A binder for this site has to cover a patch of greasy side chains, satisfy the backbone of an exposed strand, and live with the charged residues on the rim. The target is a YgiT-type zinc finger protein from Cyanophyceae, possibly just one domain of it, and the binder is a nanobody.

Target sequence: MLPIDKCVVCNGNLLETNVTEIIKGGGNTATLKVKALVCQNCGERFYHADTIRRFETIKLKLEKQETQDLIPVGQSFEVA

Starting nanobody: EVQLVESGGGLVRAGGSLRLSCAASLRSSGIRFLLAGWFRQDPGKEREFVAAIYSRDGSTSYPDSVKGRFTISKDNARNAVYLQMNNLKPEDTAVYYCAVFVYRLDSSIYIFYWGQGTQVTVSS

Predicted complex (target, then binder):
Amino acid sequence: MLPIDKCVVCNGNLLETNVTEIIKGGGNTATLKVKALVCQNCGERFYHADTIRRFETIKLKLEKQETQDLIPVGQSFEVA
Amino acid sequence: EVQLVESGGGLVRAGGSLRLSCAASLRSSGIRFLLAGWFRQDPGKEREFVAAIYSRDGSTSYPDSVKGRFTISKDNARNAVYLQMNNLKPEDTAVYYCAVFVYRLDSSIYIFYWGQGTQVTVSS
Repeated sequence: MLPIDKCVVCNGNLLETNVTEIIKGGGNTATLKVKALVCQNCGERFYHADTIRRFETIKLKLEKQETQDLIPVGQSFEVA
Repeated sequence: EVQLVESGGGLVRAGGSLRLSCAASLRSSGIRFLLAGWFRQDPGKEREFVAAIYSRDGSTSYPDSVKGRFTISKDNARNAVYLQMNNLKPEDTAVYYCAVFVYRLDSSIYIFYWGQGTQVTVSS
């Protein structure tokens, strides 16, 4: 269904799939699963504008420490 | 942020011509256009590729169903993309959508946008 099945970077084939993205802010890391167009040759990811707006909203929440409605998923450690 | 507005659709008799326009307005700096295109969709069906133009070299691409009849072009000064449709047939009836792929320099992200669509109706 993709109007151009070819990557604008390398001309490889594009596939719409779910990817896991990582958003960092305020010393926190959040992950979420989103749809993207992913080039099967070079791995480049293309996002719909609505997805980018969602990333920006999440980043602002993290920067403001508004994490009470997020689900903790693990621990991070600093290596000394 | 990019906003896309299509225009130029309407009712035309078979064999006629229409020119579609897609104006892109930028709400932020640092956007590089990579590719613009036109797509069409009948009710209940998936969107069909119609035409694309690459910003890098100006090359164009068309499916066989419209090749020789449709021409995509761009006006970089106005951030506009056009679709000239000649020798229209009833099977060209659809909602036509503009789409652009951009690169956002400050975040190194590739983004695509769709327009709202414009109706083209070709009567026999």

Every structure and every effect on binding here comes from computation, not measurement. Numbering runs sequentially along each chain, without an antibody scheme.

At the start, the nanobody's CDR3 loop lies along the target's Glu44 to His48 strand and reaches the following helix. Mutations are always in the nanobody, and each variant is built on the current lead, initially the starting design.

## Variant 1: position 111

Problem: CDR3's Ile111 rests against target Ala49 and Ile52. How does isoleucine 111 to leucine compare with the current lead?

Solution: It is predicted to underperform badly, and the lead stays. No reliable bound structure emerges. Leucine moves the side chain's branch away from the backbone, which may suit this tight spot less well.

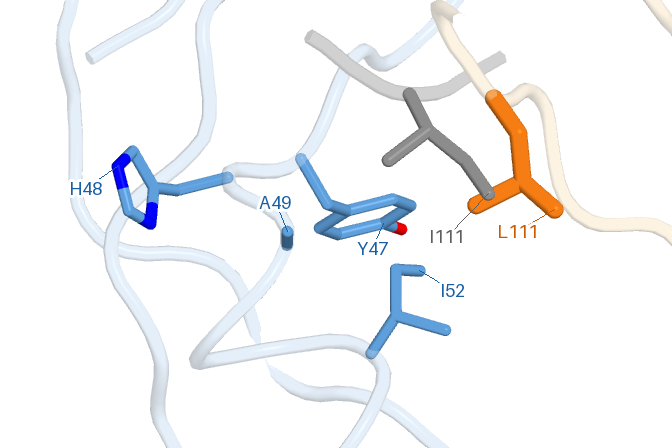
Isoleucine 111 to leucine near target Ala49 and Ile52, with the old side chain gray, the new one orange and target residues blue. Each close-up shows one of several predicted models, with close polar atoms joined by dashes; only those that persist from model to model count as bonds in the text.

## Variant 2: position 113

Problem: Tyr113 in CDR3 touches target Ala49. Would tyrosine 113 to valine be a gain or a loss for binding?

Solution: A predicted loss, so it is dropped. The complex cannot be modelled with confidence. Perhaps a short, purely greasy side chain serves this position poorly.

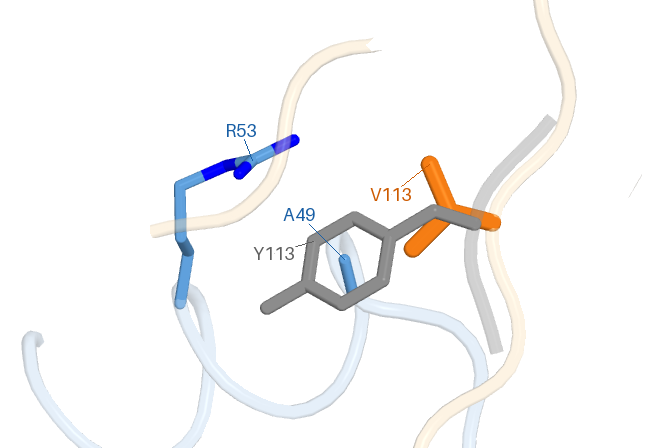
Tyrosine 113 to valine beside target Ala49 and Arg53.

## Variant 3: positions 107, 111, 112 and 113

Problem: In CDR3, Ser107 has no steady partner, Ile111 and Tyr113 share target Ala49, and Phe112 lies against target Leu37 and Phe46 to His48. Would serine 107 to threonine, isoleucine 111 to valine, phenylalanine 112 to tyrosine and tyrosine 113 to aspartate strengthen the grip?

Solution: Yes, greatly, according to the prediction, and this becomes the current lead. Thr107 stays free, and Val111 still meets target Ala49 and Ile52. Tyr112 keeps the backbone hydrogen bonds to target Tyr47 and Ala49 and adds contact with Pro3. Asp113 hydrogen-bonds to target His48, while binder Ile109 now reaches target Tyr47. The new polar bond plausibly helps, but the mutations share the credit.

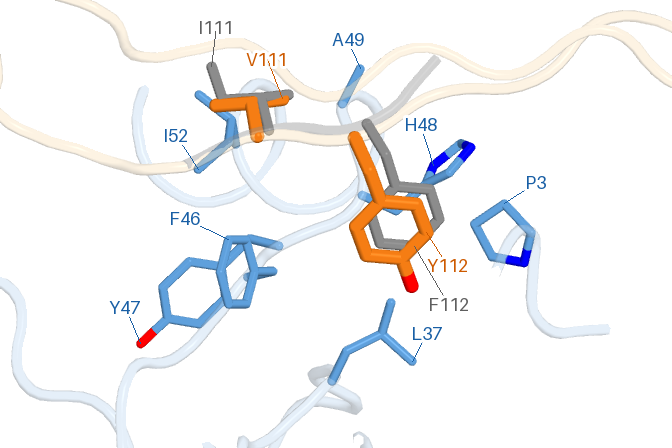
Phenylalanine 112 to tyrosine and isoleucine 111 to valine, with target Pro3, Phe46, His48 and Ile52.

## Variant 4: position 109

Problem: CDR3's Ile109 touches target Tyr47 and Ile52. Does isoleucine 109 to tyrosine retain less affinity than the current lead?

Solution: No, it is predicted to hold more, and it takes over as lead. Tyr109 keeps both partners and extends to target Phe55. The ring probably covers more of this hydrophobic patch between strand and helix.

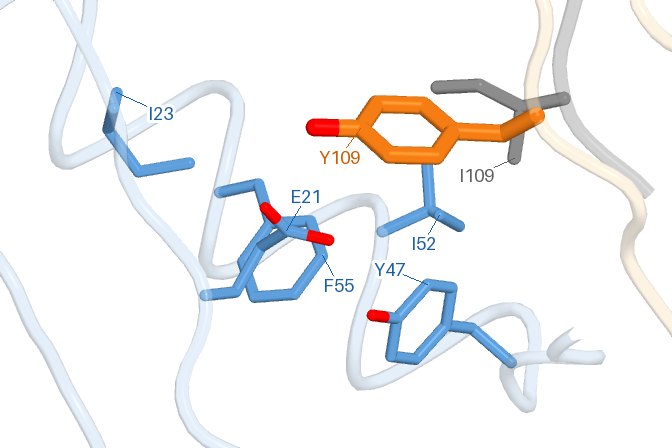
Isoleucine 109 to tyrosine among target Tyr47, Ile52 and Phe55.

## Variant 5: positions 111 and 113

Problem: Val111 sits against target Ala49 and Ile52, and Asp113 bonds to target His48. Might valine 111 to phenylalanine with aspartate 113 to phenylalanine make a weaker binder?

Solution: Yes, a much weaker one in the prediction, so neither is kept. The rings preserve the nonpolar contacts, but the His48 bond disappears. That loss, crowding at 111, or both could be responsible.

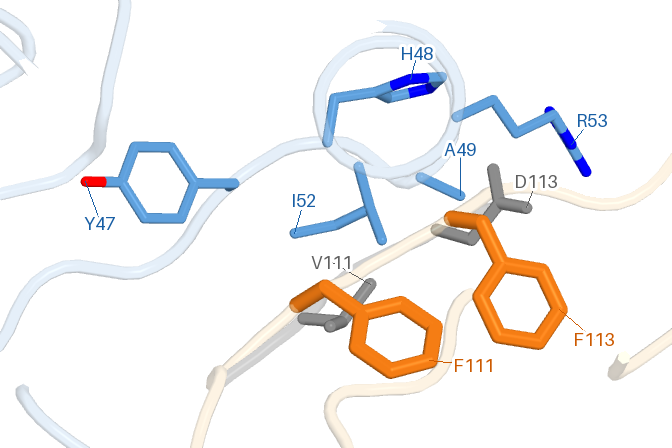
Valine 111 and aspartate 113, each to phenylalanine, near target His48, Ala49 and Ile52.

## Variant 6: position 109

Problem: Tyr109 spans target Tyr47, Ile52 and Phe55. How does tyrosine 109 to tryptophan measure up?

Solution: It probably underperforms, and the lead stands. Trp109 reaches Ile52 and Phe55 but lets go of Tyr47, suggesting that the larger ring cannot settle against strand and helix together.

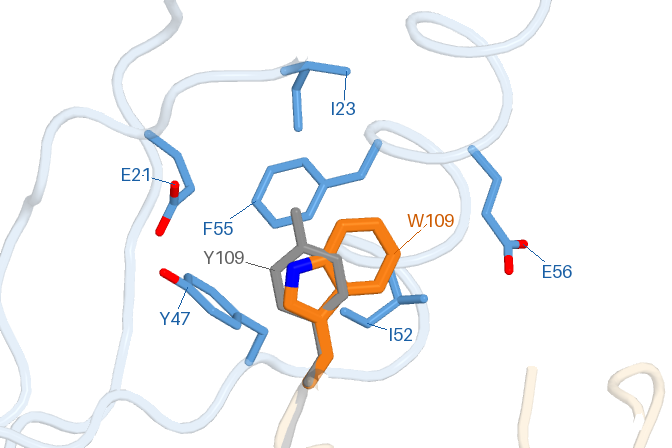
Tyrosine 109 to tryptophan by target Tyr47, Ile52 and Phe55.

## Variant 7: positions 29, 36, 54 and 112

Problem: CDR1's Ser29 and Ala36 have no steady partners, CDR2's Tyr54 grazes target Val8, and Tyr112 lines the target strand. Are serine 29 to valine, alanine 36 to serine, tyrosine 54 to leucine and tyrosine 112 to leucine together a gain or a loss?

Solution: A large predicted loss, and the set is discarded. No dependable binding arrangement appears. Removing the well-connected ring at 112 is the natural suspect, though it is not isolated here.

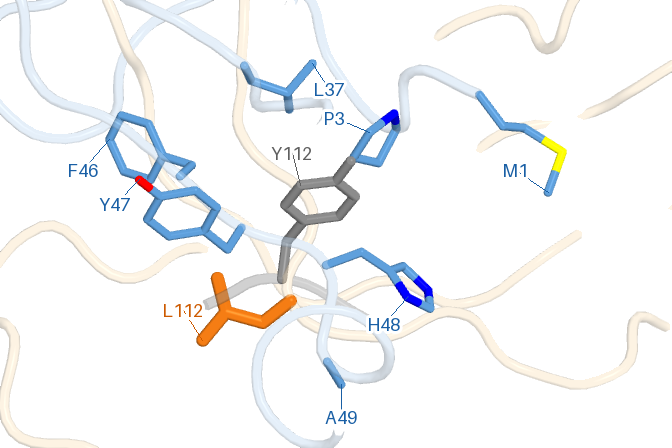
Tyrosine 112 to leucine, overlaid on the earlier design's pose, with target Pro3, Leu37, Phe46 and His48.

## Variant 8: positions 34, 101, 109 and 113

Problem: CDR1's Leu34 touches target Val8, and CDR3's Phe101 covers target Pro3, Ile4, Val8, Leu37 and Phe46. Tyr109 bridges strand and helix, and Asp113 bonds to target His48. Would leucine 34 to tyrosine, phenylalanine 101 to glycine, tyrosine 109 to isoleucine and aspartate 113 to tryptophan tighten the hold?

Solution: No, the modelled grip is far weaker, and the lead stays. Tyr34 adds target Phe46, but Gly101 has no lasting contact, Ile109 keeps only target Tyr47, and Trp113 lacks the His48 bond. These losses likely add up.

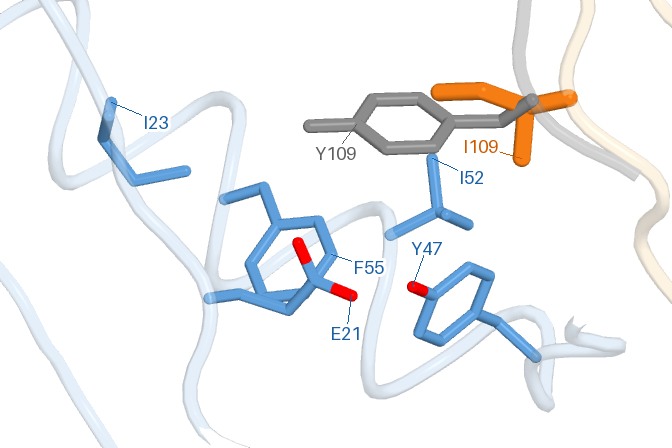
Tyrosine 109 to isoleucine near target Tyr47, Ile52 and Phe55.

## Variant 9: positions 101 and 109

Problem: Phe101 covers the target patch around Val8 and Phe46, and Tyr109 the one around Ile52. Does phenylalanine 101 to isoleucine with tyrosine 109 to arginine retain less affinity?

Solution: No, predicted affinity is about the same, and the lead is unchanged. Ile101 keeps only Val8 and Phe46, while binder Ala99 picks up target Pro3. Arg109 preserves tyrosine's contacts, presumably through its long stem, and forms a salt bridge with target Glu21. The two mutations may each be neutral or may cancel.

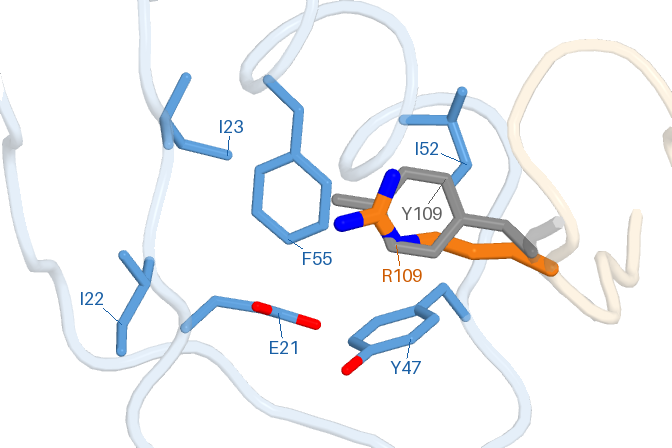
Tyrosine 109 to arginine with target Glu21, Tyr47, Ile52 and Phe55.

## Variant 10: positions 104 and 112

Problem: CDR3's Arg104 forms a salt bridge with target Glu56, and Tyr112 lies along the target strand. Might arginine 104 to leucine with tyrosine 112 to histidine weaken binding?

Solution: Yes, severely in the prediction, so both are dropped. The nanobody cannot be placed reliably. Leucine cannot pair with a charge, and histidine is smaller and more polar than tyrosine, so either could matter.

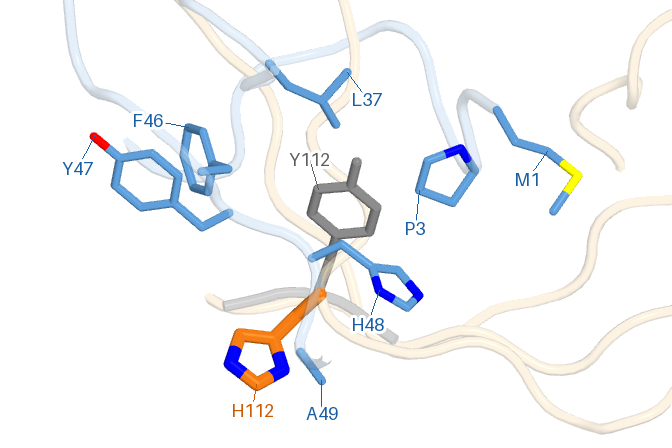
Tyrosine 112 to histidine, overlaid on the earlier design's pose, near target Leu37, Phe46 and His48.

## Variant 11: position 111

Problem: Val111 nestles against target Ala49 and Ile52. How does valine 111 to threonine fare against the current lead?

Solution: It is expected to underperform, and valine stays. Thr111 keeps Ile52 but loses Ala49. Threonine has valine's shape with a hydroxyl replacing a methyl, so this spot apparently wants nonpolar character as well as fit.

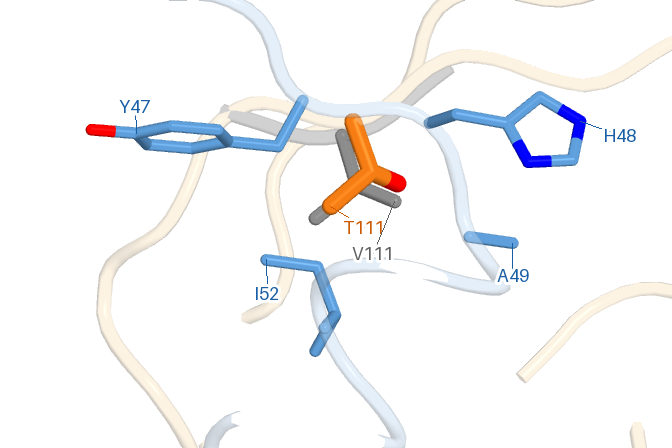
Valine 111 to threonine beside target Ala49 and Ile52.

## Variant 12: position 113

Problem: Asp113 bonds to target His48 and touches Ala49. Is aspartate 113 to leucine a gain or a loss?

Solution: A predicted loss, so aspartate remains. Leu113 still touches Ala49, and binder Phe101 gains target Leu14, but the hydrogen bond is gone. As the two side chains are similar in size, this points to the polar group's value.

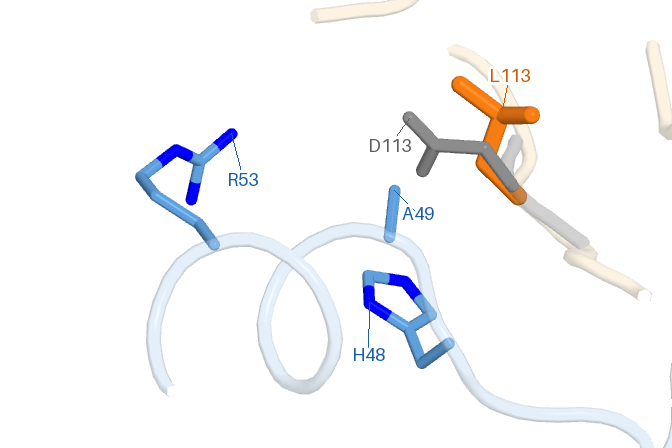
Aspartate 113 to leucine near target His48, Ala49 and Arg53.

## Variant 13: positions 112 and 113

Problem: Tyr112 contacts target Pro3, Leu37 and Phe46 to His48, and Asp113 bonds to that histidine. Would tyrosine 112 to methionine with aspartate 113 to tyrosine strengthen the grip?

Solution: No, the computed grip weakens sharply, and the lead holds. Met112 keeps the backbone hydrogen bonds but no longer nestles against Phe46 and Tyr47. Tyr113 forfeits the His48 bond, and binder Leu35 loses target Ile4. Backbone pairing alone seems insufficient.

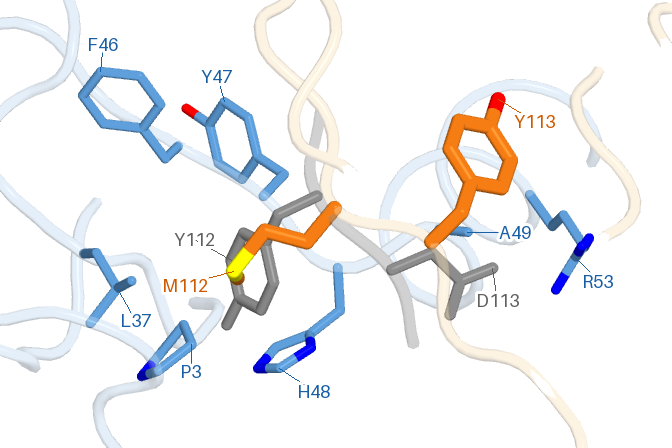
Tyrosine 112 to methionine and aspartate 113 to tyrosine, with target Phe46, Tyr47 and His48.

## Variant 14: positions 103 and 109

Problem: CDR3's Tyr103 has no steady partner, while Tyr109 covers target Tyr47, Ile52 and Phe55. Does tyrosine 103 to lysine with tyrosine 109 to threonine retain less affinity?

Solution: Yes, less is predicted, and neither is kept. Lys103 is also unengaged, and binder Glu1 gains nonpolar contact with target Arg53. Thr109 touches only Tyr47 and is probably too short to reach the helix.

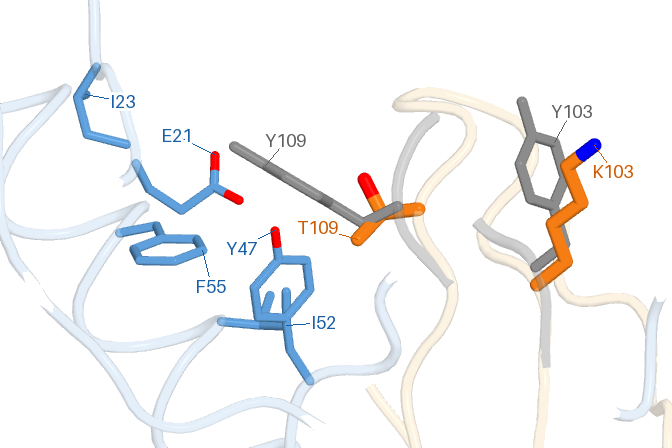
Tyrosine 109 to threonine and tyrosine 103 to lysine, with target Tyr47, Ile52 and Phe55.

## Variant 15: positions 34, 104, 110 and 112

Problem: Leu34 touches target Val8, and Arg104 pairs with target Glu56. CDR3's Tyr110 meets target Val9, Glu44 and Phe46 and, like Tyr112, bonds to the strand's backbone. Might leucine 34 to phenylalanine, arginine 104 to serine, tyrosine 110 to tryptophan and tyrosine 112 to asparagine make a weaker binder?

Solution: Yes, a far weaker one by prediction, and all are discarded. With no trustworthy complex, the cause is uncertain, though the salt bridge and both strand-side tyrosines change at once.

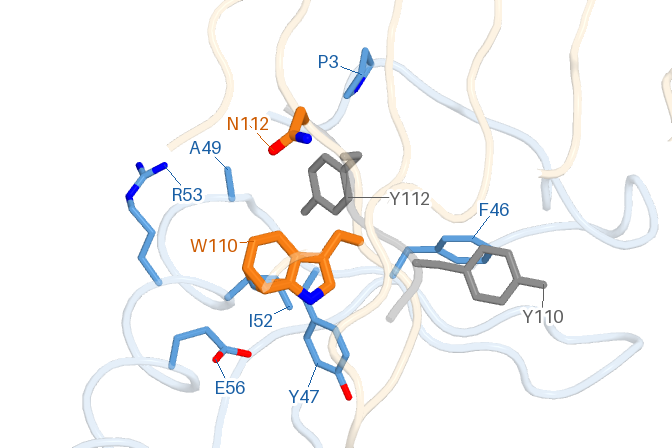
Tyrosine 112 to asparagine and tyrosine 110 to tryptophan, with target Pro3, Phe46 and Tyr47.

## Variant 16: positions 36 and 101

Problem: Ala36 has no steady partner, and Phe101 covers target Pro3, Ile4, Val8, Leu37 and Phe46. How does alanine 36 to serine with phenylalanine 101 to isoleucine compare?

Solution: It probably outperforms the current lead and replaces it. Ser36 stays off the target, while Ile101 keeps Ile4, Val8 and Phe46. The contacts do not explain the gain, and neither mutation is tested alone.

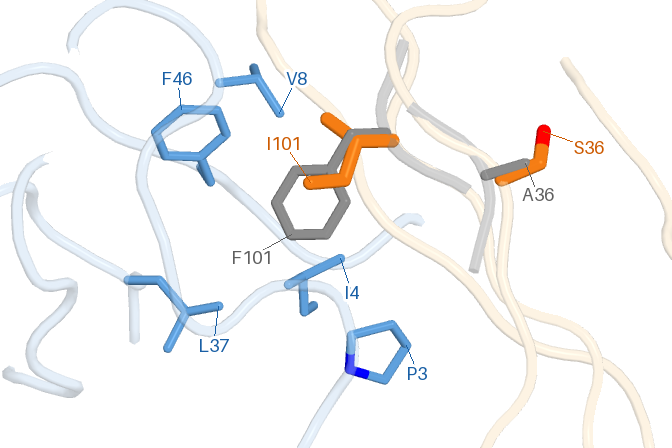
Phenylalanine 101 to isoleucine and alanine 36 to serine, with target Ile4, Val8 and Phe46.

## Variant 17: positions 35, 37, 54 and 112

Problem: CDR1's Leu35 touches target Pro3 and Val8, nearby Gly37 has no steady partner, Tyr54 brushes target Val8, and Tyr112 lines the strand. Would leucine 35 to isoleucine, glycine 37 to proline, tyrosine 54 to asparagine and tyrosine 112 to serine be a gain or a loss?

Solution: A heavy predicted loss, leaving the lead in place. No credible complex results. Serine removes the ring at 112, and proline may strain the nanobody's own backbone.

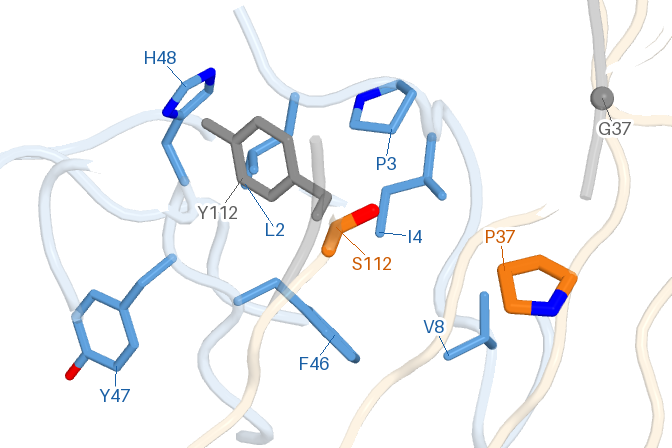
Tyrosine 112 to serine and glycine 37 to proline, with target Pro3, Phe46 and His48.

## Variant 18: positions 109 and 110

Problem: Tyr109 spans target Tyr47, Ile52 and Phe55, and Tyr110 meets target Val9, Glu44 and Phe46. Would tyrosine 109 to serine with tyrosine 110 to methionine strengthen the grip?

Solution: No, the predicted grip weakens, and both tyrosines stay. Ser109 only skims Ile52, and Met110 keeps its backbone bond but loses Val9. Binder Asp106 also ends up near the like-charged target Glu56. Thinner coverage and repulsion may both contribute.

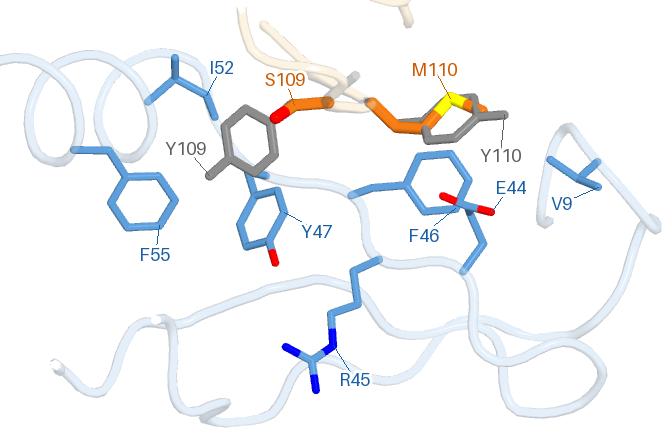
Tyrosine 110 to methionine and tyrosine 109 to serine, with target Val9, Phe46 and Ile52.

## What the target asks for

The best design overall is variant 16, which also carries the mutations of variants 3 and 4. It is predicted to bind far better than the start, with a confidently modelled interface.

Final nanobody: EVQLVESGGGLVRAGGSLRLSCAASLRSSGIRFLLSGWFRQDPGKEREFVAAIYSRDGSTSYPDSVKGRFTISKDNARNAVYLQMNNLKPEDTAVYYCAVIVYRLDTSYYVYDWGQGTQVTVSS

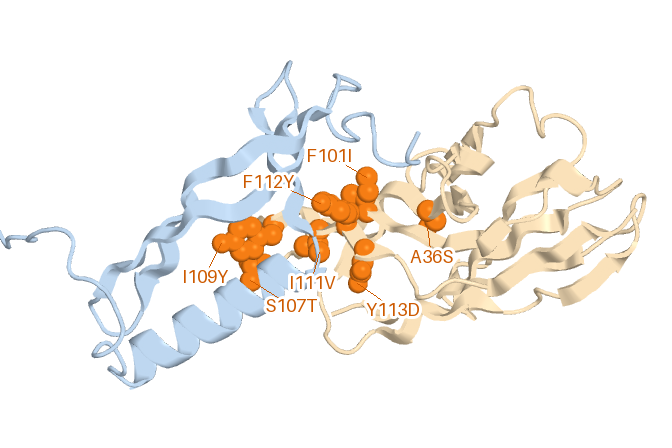
The final complex, with the target pale blue, the binder pale orange and side chains that differ from the start as orange spheres.

The predictions favor a CDR3 whose positions 110 and 112 hydrogen-bond to the backbone at target Tyr47 and Ala49, with aromatic side chains over target Phe46. Every variant that gives up the ring at 112 fares far worse, though always alongside other mutations.

Position 109 does best with enough reach to span target Tyr47, Ile52 and Phe55. Tyrosine suits it, and arginine may too. Position 111 favors a compact hydrophobe branched next to the backbone, such as valine or isoleucine, and 113 favors aspartate bonded to target His48.

Around this core, the favored design keeps nonpolar side chains at 34, 35 and 101 over the target's Pro3, Ile4 and Val8 patch. It also retains salt bridges from binder Arg104 to target Glu56 and from binder Glu1 to target Arg53, though neither is tested alone.

The predictions argue against leucine or threonine at 111, greasy replacements at 113, and tryptophan or short side chains at 109.